Engineer: The target is a bacterial adenylyl-sulfate kinase: MLIWLTGLSGSGKSTLARQVFETLAAAGCRVELLDADEVRAQLSSGLGFSKSDREENVRRLGYVGGLLRAHGVIVLVAAMSPYRAGRDEIRKTAPSAFVEVFVDAPLAICEERDPIGLYRRFRAGEVHNLSGLDAPYEPPLNPEVHCHTAQQTIEESVADILKTVRPFLA

The starting minibinder is: PKLTKADLKKLASFGLDWPFLARLIFRYFKPDDLESSDSSDSSNSKELKDFMRKHGDEVKGMSVEEVRKFFEERGITAEEFKKWLQ

Structure prediction before any mutation:
Amino acid sequence: MLIWLTGLSGSGKSTLARQVFETLAAAGCRVELLDADEVRAQLSSGLGFSKSDREENVRRLGYVGGLLRAHGVIVLVAAMSPYRAGRDEIRKTAPSAFVEVFVDAPLAICEERDPIGLYRRFRAGEVHNLSGLDAPYEPPLNPEVHCHTAQQTIEESVADILKTVRPFLA
Amino acid sequence: PKLTKADLKKLASFGLDWPFLARLIFRYFKPDDLESSDSSDSSNSKELKDFMRKHGDEVKGMSVEEVRKFFEERGITAEEFKKWLQ
């Protein structure tokens, strides 16, 4: 199974993904977490923030996740993954085993959180092509889970993800 | 399902930090999960499988940084590991 968390930087993707990961691991599942922010230095320093680079990053995460999934691993992917077509291509590789989670928070809330300083650096002119500002973010049209992280507690959002995922763990 | 030679080459082409890739391979795959070599000249694939047989249990629980140290202490360079995948 691929559990794919998409949303803006600062939406809460990493927090939700980690708590779902810890819950599944504690339940004895074979589970891996691929957090794009954590694996960026490991996946390649040659990828930037252009559309083609972001799409390549998503393809790489999908490929690695797909291999692990095919070998009986539950894979959590936490990645902004701003382009709908890129996420939809990964869904096609495992249509009955793909759970798209939209981690939805308003841009203003994400910018206020700014957990890695990315929005501050953008405002300082140090970063360009930030999705949701000067580059697109394309929300999922039909996510299996829609988490509203500005209104929900972390626990409520995790419960919504687990409720949807649990039947696929049989 | 088998982890194919094409899969290993694809992973190597991504420019992944090699200890991250090694961690995933050793954590979730066994030598028998890798596609069999039909040729005696497939020595790179054999070296990976032999290392997995010898050290797989030790490496399985390691962090990325522990994997880096473990392989480097045994003289396995980034270039050698990437060669094993090809």

Analyst: The structures and binding effects, however plausible, are computed rather than measured.

Engineer: Is the interaction likely to be reinforced by L11D/L16A/D17E/V64M in the binder?

Analyst: No, it is predicted to be badly undermined. L11, in the binder's first helix, lies against target Y63 and L67, whereas aspartate reaches only Y63. A16 and E17 keep their loop contacts, and binder M64 meets target Q42. Putting a charge on a hydrophobic patch is a plausible cause, though no substitution is isolated. The starting design remains the template.

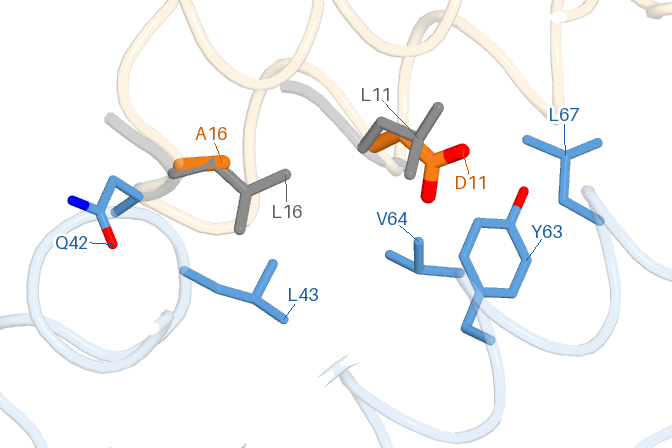
L11D and L16A near target L43, Y63 and L67, with old side chains gray, new ones orange and target residues blue. Only one of the repeated predictions is pictured each time, with dashes for its possible hydrogen bonds; the text goes by what most predictions agree on, which may be fewer bonds.

Engineer: Should L16V/D17L/R23K/Y28H be avoided?

Analyst: Yes, predicted binding drops. In the binder's second helix, K23 loses arginine's salt bridge to target E32, although binder R27 picks one up. H28 still hydrogen-bonds to E32 but no longer rests against it or bonds to the target's V31 backbone. The smaller ring probably cannot span the site as tyrosine does.

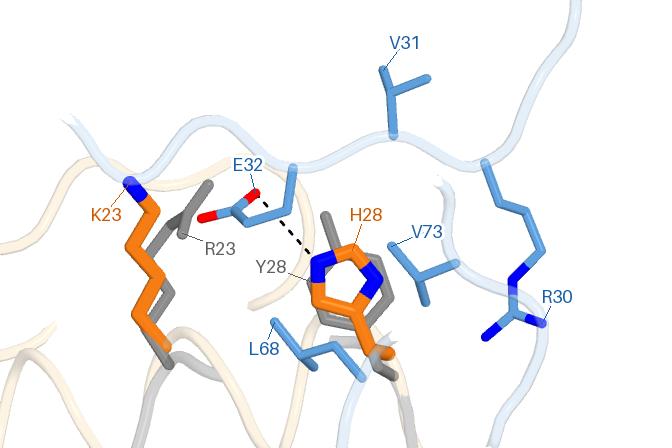
Y28H and R23K beside target V31, E32 and L68.

Engineer: Is L11K/G15N/L24N/V64H enhancing, neutral or detrimental for affinity?

Analyst: Strongly detrimental in the prediction. No reliable bound arrangement emerges, so the new contacts are unknown. In the template, L11 covers target Y63 and L67, and L24 leans on target E32. Making both leucines polar presumably spoils the binder's hydrophobic face.

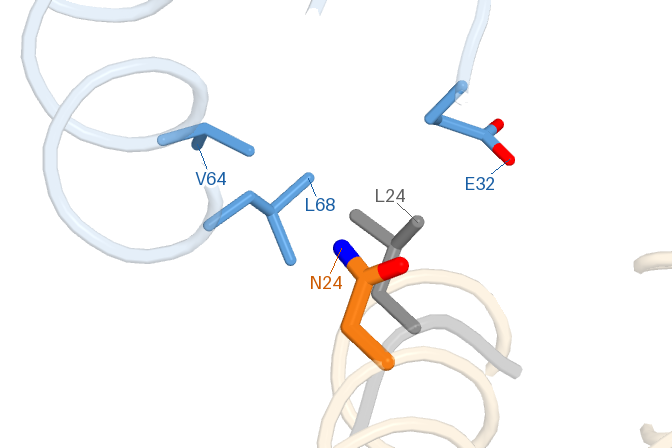
L24N laid onto the template's pose, near target E32, V64 and L68.

Engineer: How would you rate P1Q/F14M/P19A/A78E?

Analyst: Beneficial, by prediction, so this variant becomes the template. Q1 keeps the contact with target A70 and adds a backbone hydrogen bond to target H71. M14 holds target R60 and Y63 as phenylalanine does, and binder F20 now reaches target L43. A19 and E78 have no lasting contact with the target. A freer terminus and a flexible methionine may help the binder settle, but the credit cannot be divided.

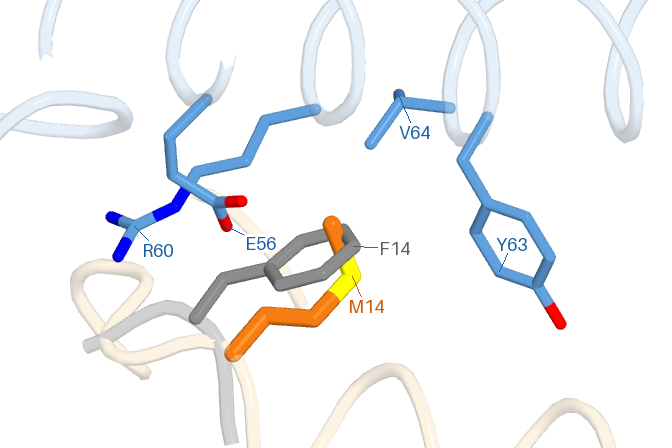
F14M among target E56, R60, Y63 and V64.

Engineer: Is M14N/L16M/L24Y/F29I likely to strengthen the interaction?

Analyst: No, it is expected to weaken it greatly, and the binder cannot be placed with confidence. Asparagine may be too short and polar to replace M14 against target R60 and Y63. The variant also removes the F29 ring from target L68 and H71 and enlarges binder position 24, either of which could contribute.

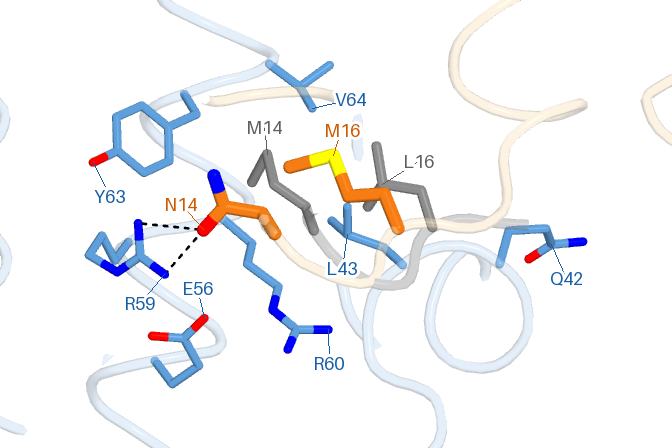
L16M and M14N near target L43, R60 and Y63.

Engineer: Should a designer avoid F20L/R23H/R27H/F29M?

Analyst: Yes, computed binding falls sharply, with no dependable complex to inspect. The template's F20 covers target V39, Q42 and L43, while its F29 covers target L68 and H71. Both rings go, and mostly uncharged histidine is probably a poor replacement for R23 opposite target E32.

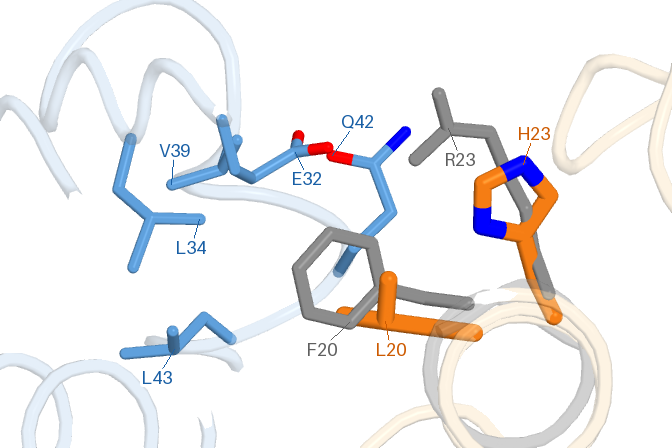
F20L and R23H laid onto the template's pose, near target E32, V39, Q42 and L43.

Engineer: How would you classify the effect of A6S/L16I/R27K/F29Y on affinity?

Analyst: Enhancing, as modelled, and all four carry forward into the template. K27 forms a salt bridge with target E32, which R27 only grazes. Y29, in the loop after the second helix, keeps the ring against target L68 and H71 and adds a hydrogen bond to the target's L67 backbone. I16 still meets target L43, and S6 makes no steady contact. The new polar links plausibly outweigh the lost hydrogen bond from binder D33 to H71.

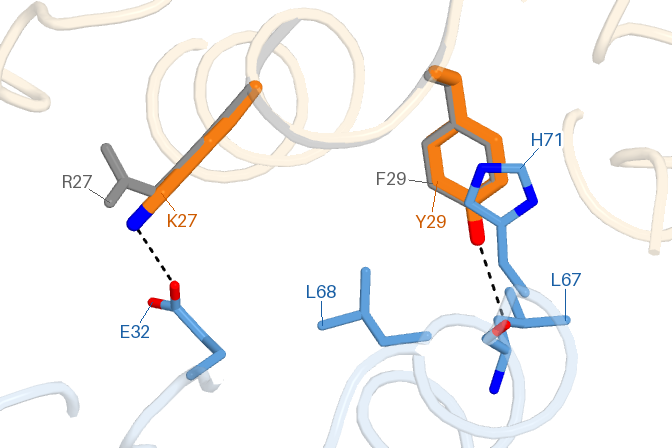
F29Y and R27K with target E32, L67, L68 and H71.

Engineer: How does Q1M/D17Q/L24M/D33Q rate?

Analyst: Harmful, the prediction says. M1 loses the backbone-to-backbone hydrogen bond with target A70. L24 now touches both target E32 and L68, but methionine keeps only L68, and binder Y29 comes away from that leucine. Q17 and Q33 preserve their contacts. This end of the interface seems to loosen, despite binder F20 gaining target L34.

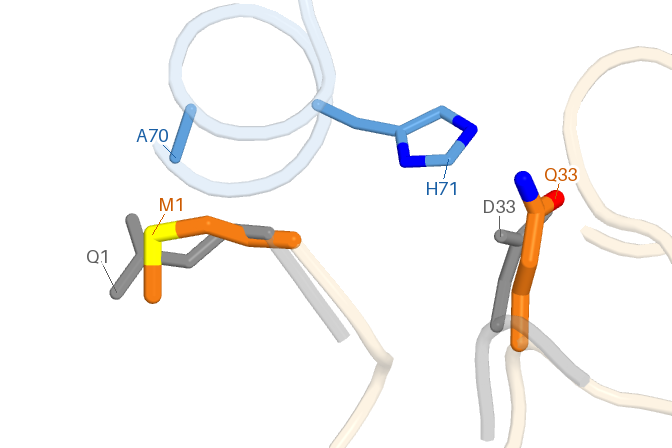
Q1M and D33Q beside target A70 and H71.

Engineer: Is K10E/Y29F/S39G/E80I likely to reinforce binding?

Analyst: No, predicted binding is about the same, and the template stays. E10 remains against target Y63 and gains a salt bridge to target R59, while F29 gives up the bond to the target's L67 backbone. G39 and I80 do not engage the target. The gain and loss may cancel, or both may matter little.

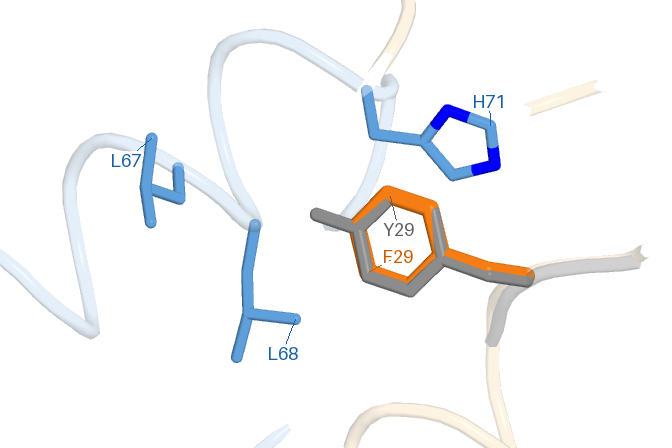
Y29F beside target L67, L68 and H71.

Engineer: Should D17F/R23L/L24I/Y29F be avoided?

Analyst: Yes, modelled binding declines. Target E32 loses both its salt bridge with binder R23 and its contact with binder position 24. F17 keeps the backbone bond to target Q42. Since Y29F also appears in the neutral variant, the losses around E32 are the likelier explanation.

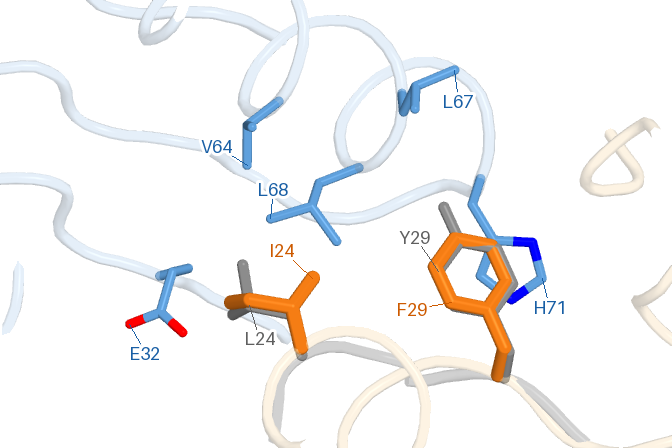
Y29F and L24I near target E32, L67, L68 and H71.

Engineer: Is K10I/L11F/L24W/K27Y enhancing, neutral or detrimental?

Analyst: Severely detrimental to predicted affinity. I10 and F11 keep their partners, and W24 spreads over target V64, L67 and L68. However, both salt bridges to target E32 disappear, binder Y28 loses its bond to target V31, and binder F20 leaves target V39. The added bulk may unseat the second helix, so wider hydrophobic contact need not mean a better fit.

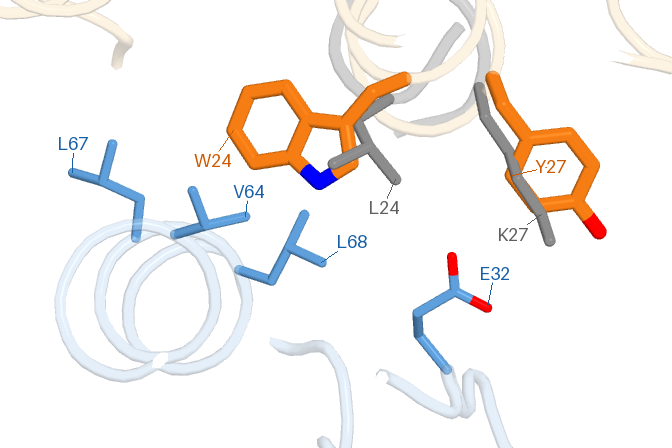
L24W and K27Y with target E32, V64, L67 and L68.

Engineer: What is your rating of K10R/L11R/M14Q/F20M?

Analyst: Very harmful, as computed. The binder shifts, and positions 10, 11 and 14 all let go of target Y63, which meets binder A12 and S13 instead. Binder D7 also loses its hydrogen bond to Y63. M20 retains phenylalanine's partners, so the trouble probably lies in replacing the first helix's hydrophobic residues with charged or polar ones.

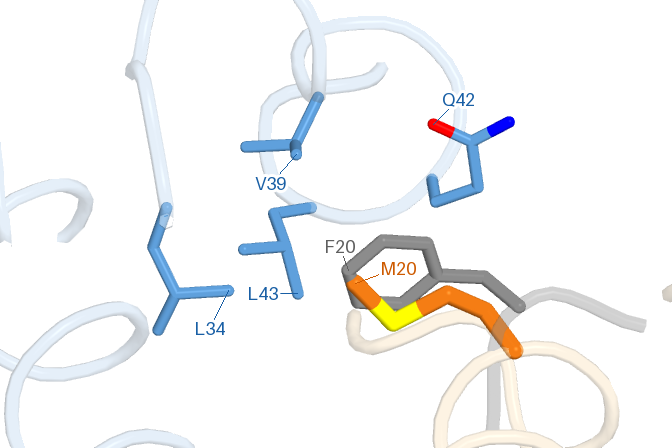
F20M among target L34, V39, Q42 and L43.

Engineer: Would Q1Y/D7V/Y28W/Y29L be expected to reinforce the interaction?

Analyst: No, it is expected to undermine it. Y1 disengages from target A70 and H71, and V7 cannot hydrogen-bond to target Y63. W28 makes broad contact but loses the bond to the target's V31 backbone, while L29 keeps only H71. New contacts from binder T4 and L8 apparently do not compensate.

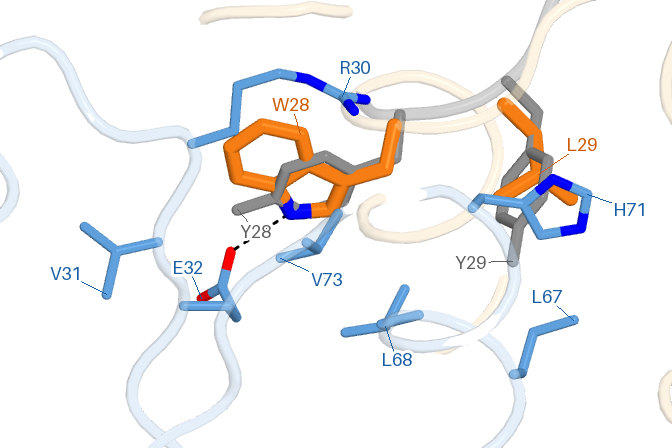
Y28W and Y29L near target V31, E32, L68 and H71.

Engineer: Is D17I/F20W/Y28F/Y29F one to avoid?

Analyst: Yes, binding is predicted to fall. Both phenylalanines keep the tyrosines' packing, but without hydroxyls they lose hydrogen bonds to target E32 and the V31 and L67 backbones. W20 trades target L43 for L34 and V64. The binder's Y28 hydroxyl looks valuable, though the larger W20 may share the blame.

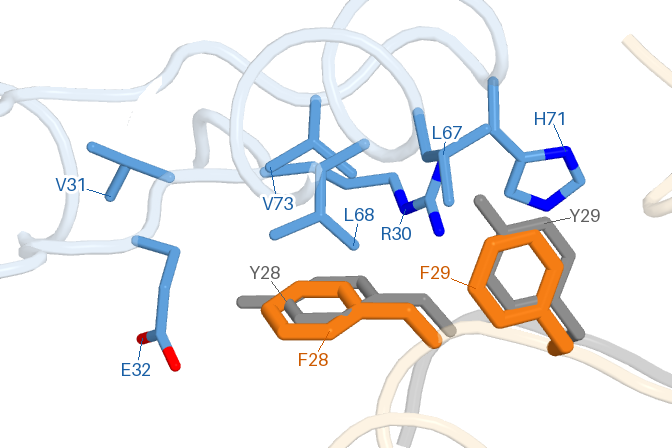
Y28F and Y29F with target V31, E32, L67 and L68.

Engineer: How do you classify M14F/D17P/Y28H/E78P?

Analyst: Detrimental to computed affinity. P17 loses the backbone bond to target Q42, consistent with proline lacking an amide hydrogen, and H28 again misses target V31. F14 keeps methionine's contacts and adds target V64. P78 makes no steady contact, but could disturb the binder's fifth helix.

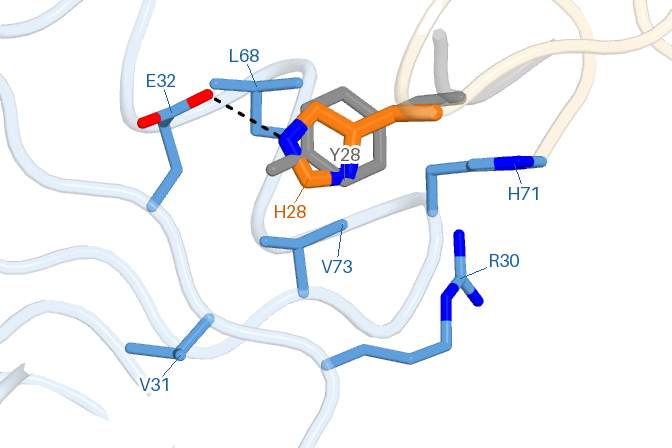
Y28H among target R30, V31, E32, L68, H71 and V73.

Engineer: How would you rate K10Y/G15W/L24I/Y28T?

Analyst: Markedly harmful in the prediction. T28 keeps its backbone hydrogen bonds but loses target V31, E32 and V73, and I24 also leaves E32. Y10 stays on target Y63, while W15 only skims the surface. Threonine probably underfills the tyrosine site, and replacing glycine may strain the binder's loop, as neighbouring M14 loses its bond to target R60.

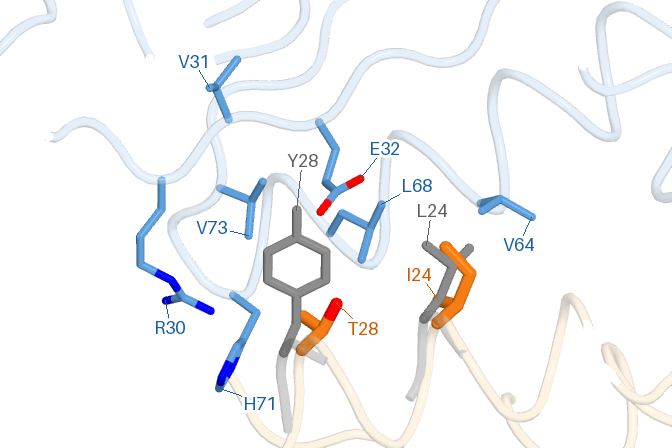
Y28T and L24I near target V31, E32, L68 and V73.

Engineer: Is the interaction likely to be reinforced by K10M/M14Q/Y28R/Y29L?

Analyst: No, predicted binding is far weaker, with no trustworthy placement of the binder. The template's Y28 and Y29 both rest on target L68 and hydrogen-bond to the nearby target backbone. Removing both rings, while making M14 polar opposite target Y63, plausibly weakens two parts of the interface at once.

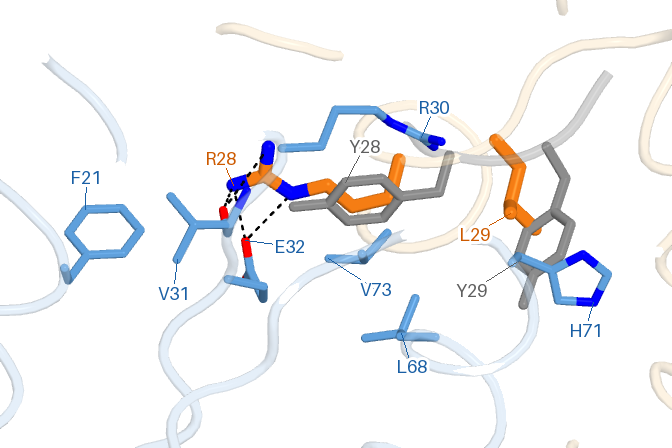
Y28R and Y29L near target R30, E32, L68 and H71.

Engineer: Which design is best overall?

Analyst: The one carrying P1Q/F14M/P19A/A78E and A6S/L16I/R27K/F29Y, which is predicted to bind far better than the start, with a confidently modelled interface.

Its sequence is: QKLTKSDLKKLASMGIDWAFLARLIFKYYKPDDLESSDSSDSSNSKELKDFMRKHGDEVKGMSVEEVRKFFEERGITEEEFKKWLQ

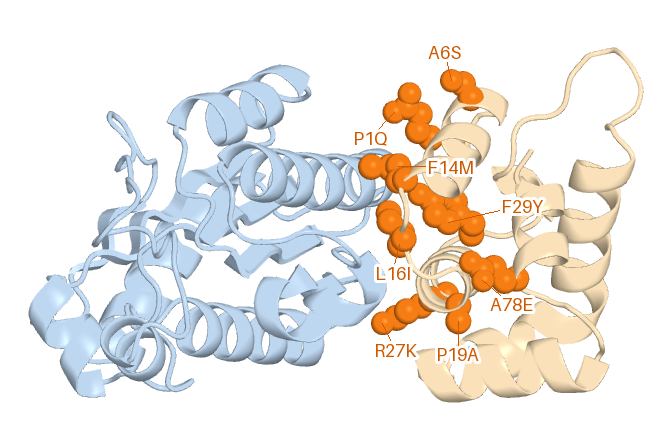
The final complex, with the target pale blue, the binder pale orange and side chains that differ from the start as orange spheres.

Engineer: What does this target want from a binder?

Analyst: The substitutions come in groups, so each position's needs are inferred. The predictions favor moderately sized hydrophobic residues on the binder's first helix: L11 against target Y63 and L67, and M14 against target R60 and Y63, with binder D7 hydrogen-bonding to Y63. They then favor I16 on target L43, D17 pairing its backbone with target Q42, and the F20 ring over target V39, Q42 and L43. Every variant replacing D17 fares worse, although its own contacts explain that only for proline.

Around target E32, they favor positive side chains at binder positions 23 and 27, with leucine at 24. Binder Y28 appears central, combining a ring for target L68 and V73 with a hydroxyl for target V31 and E32. Binder position 29 suits an aromatic ring, either tyrosine or phenylalanine.

The predictions argue against charge at binder position 11, polar residues at 14, proline at 17, extra bulk at 24, any of the tried replacements for Y28, and giving up the salt bridges to target E32.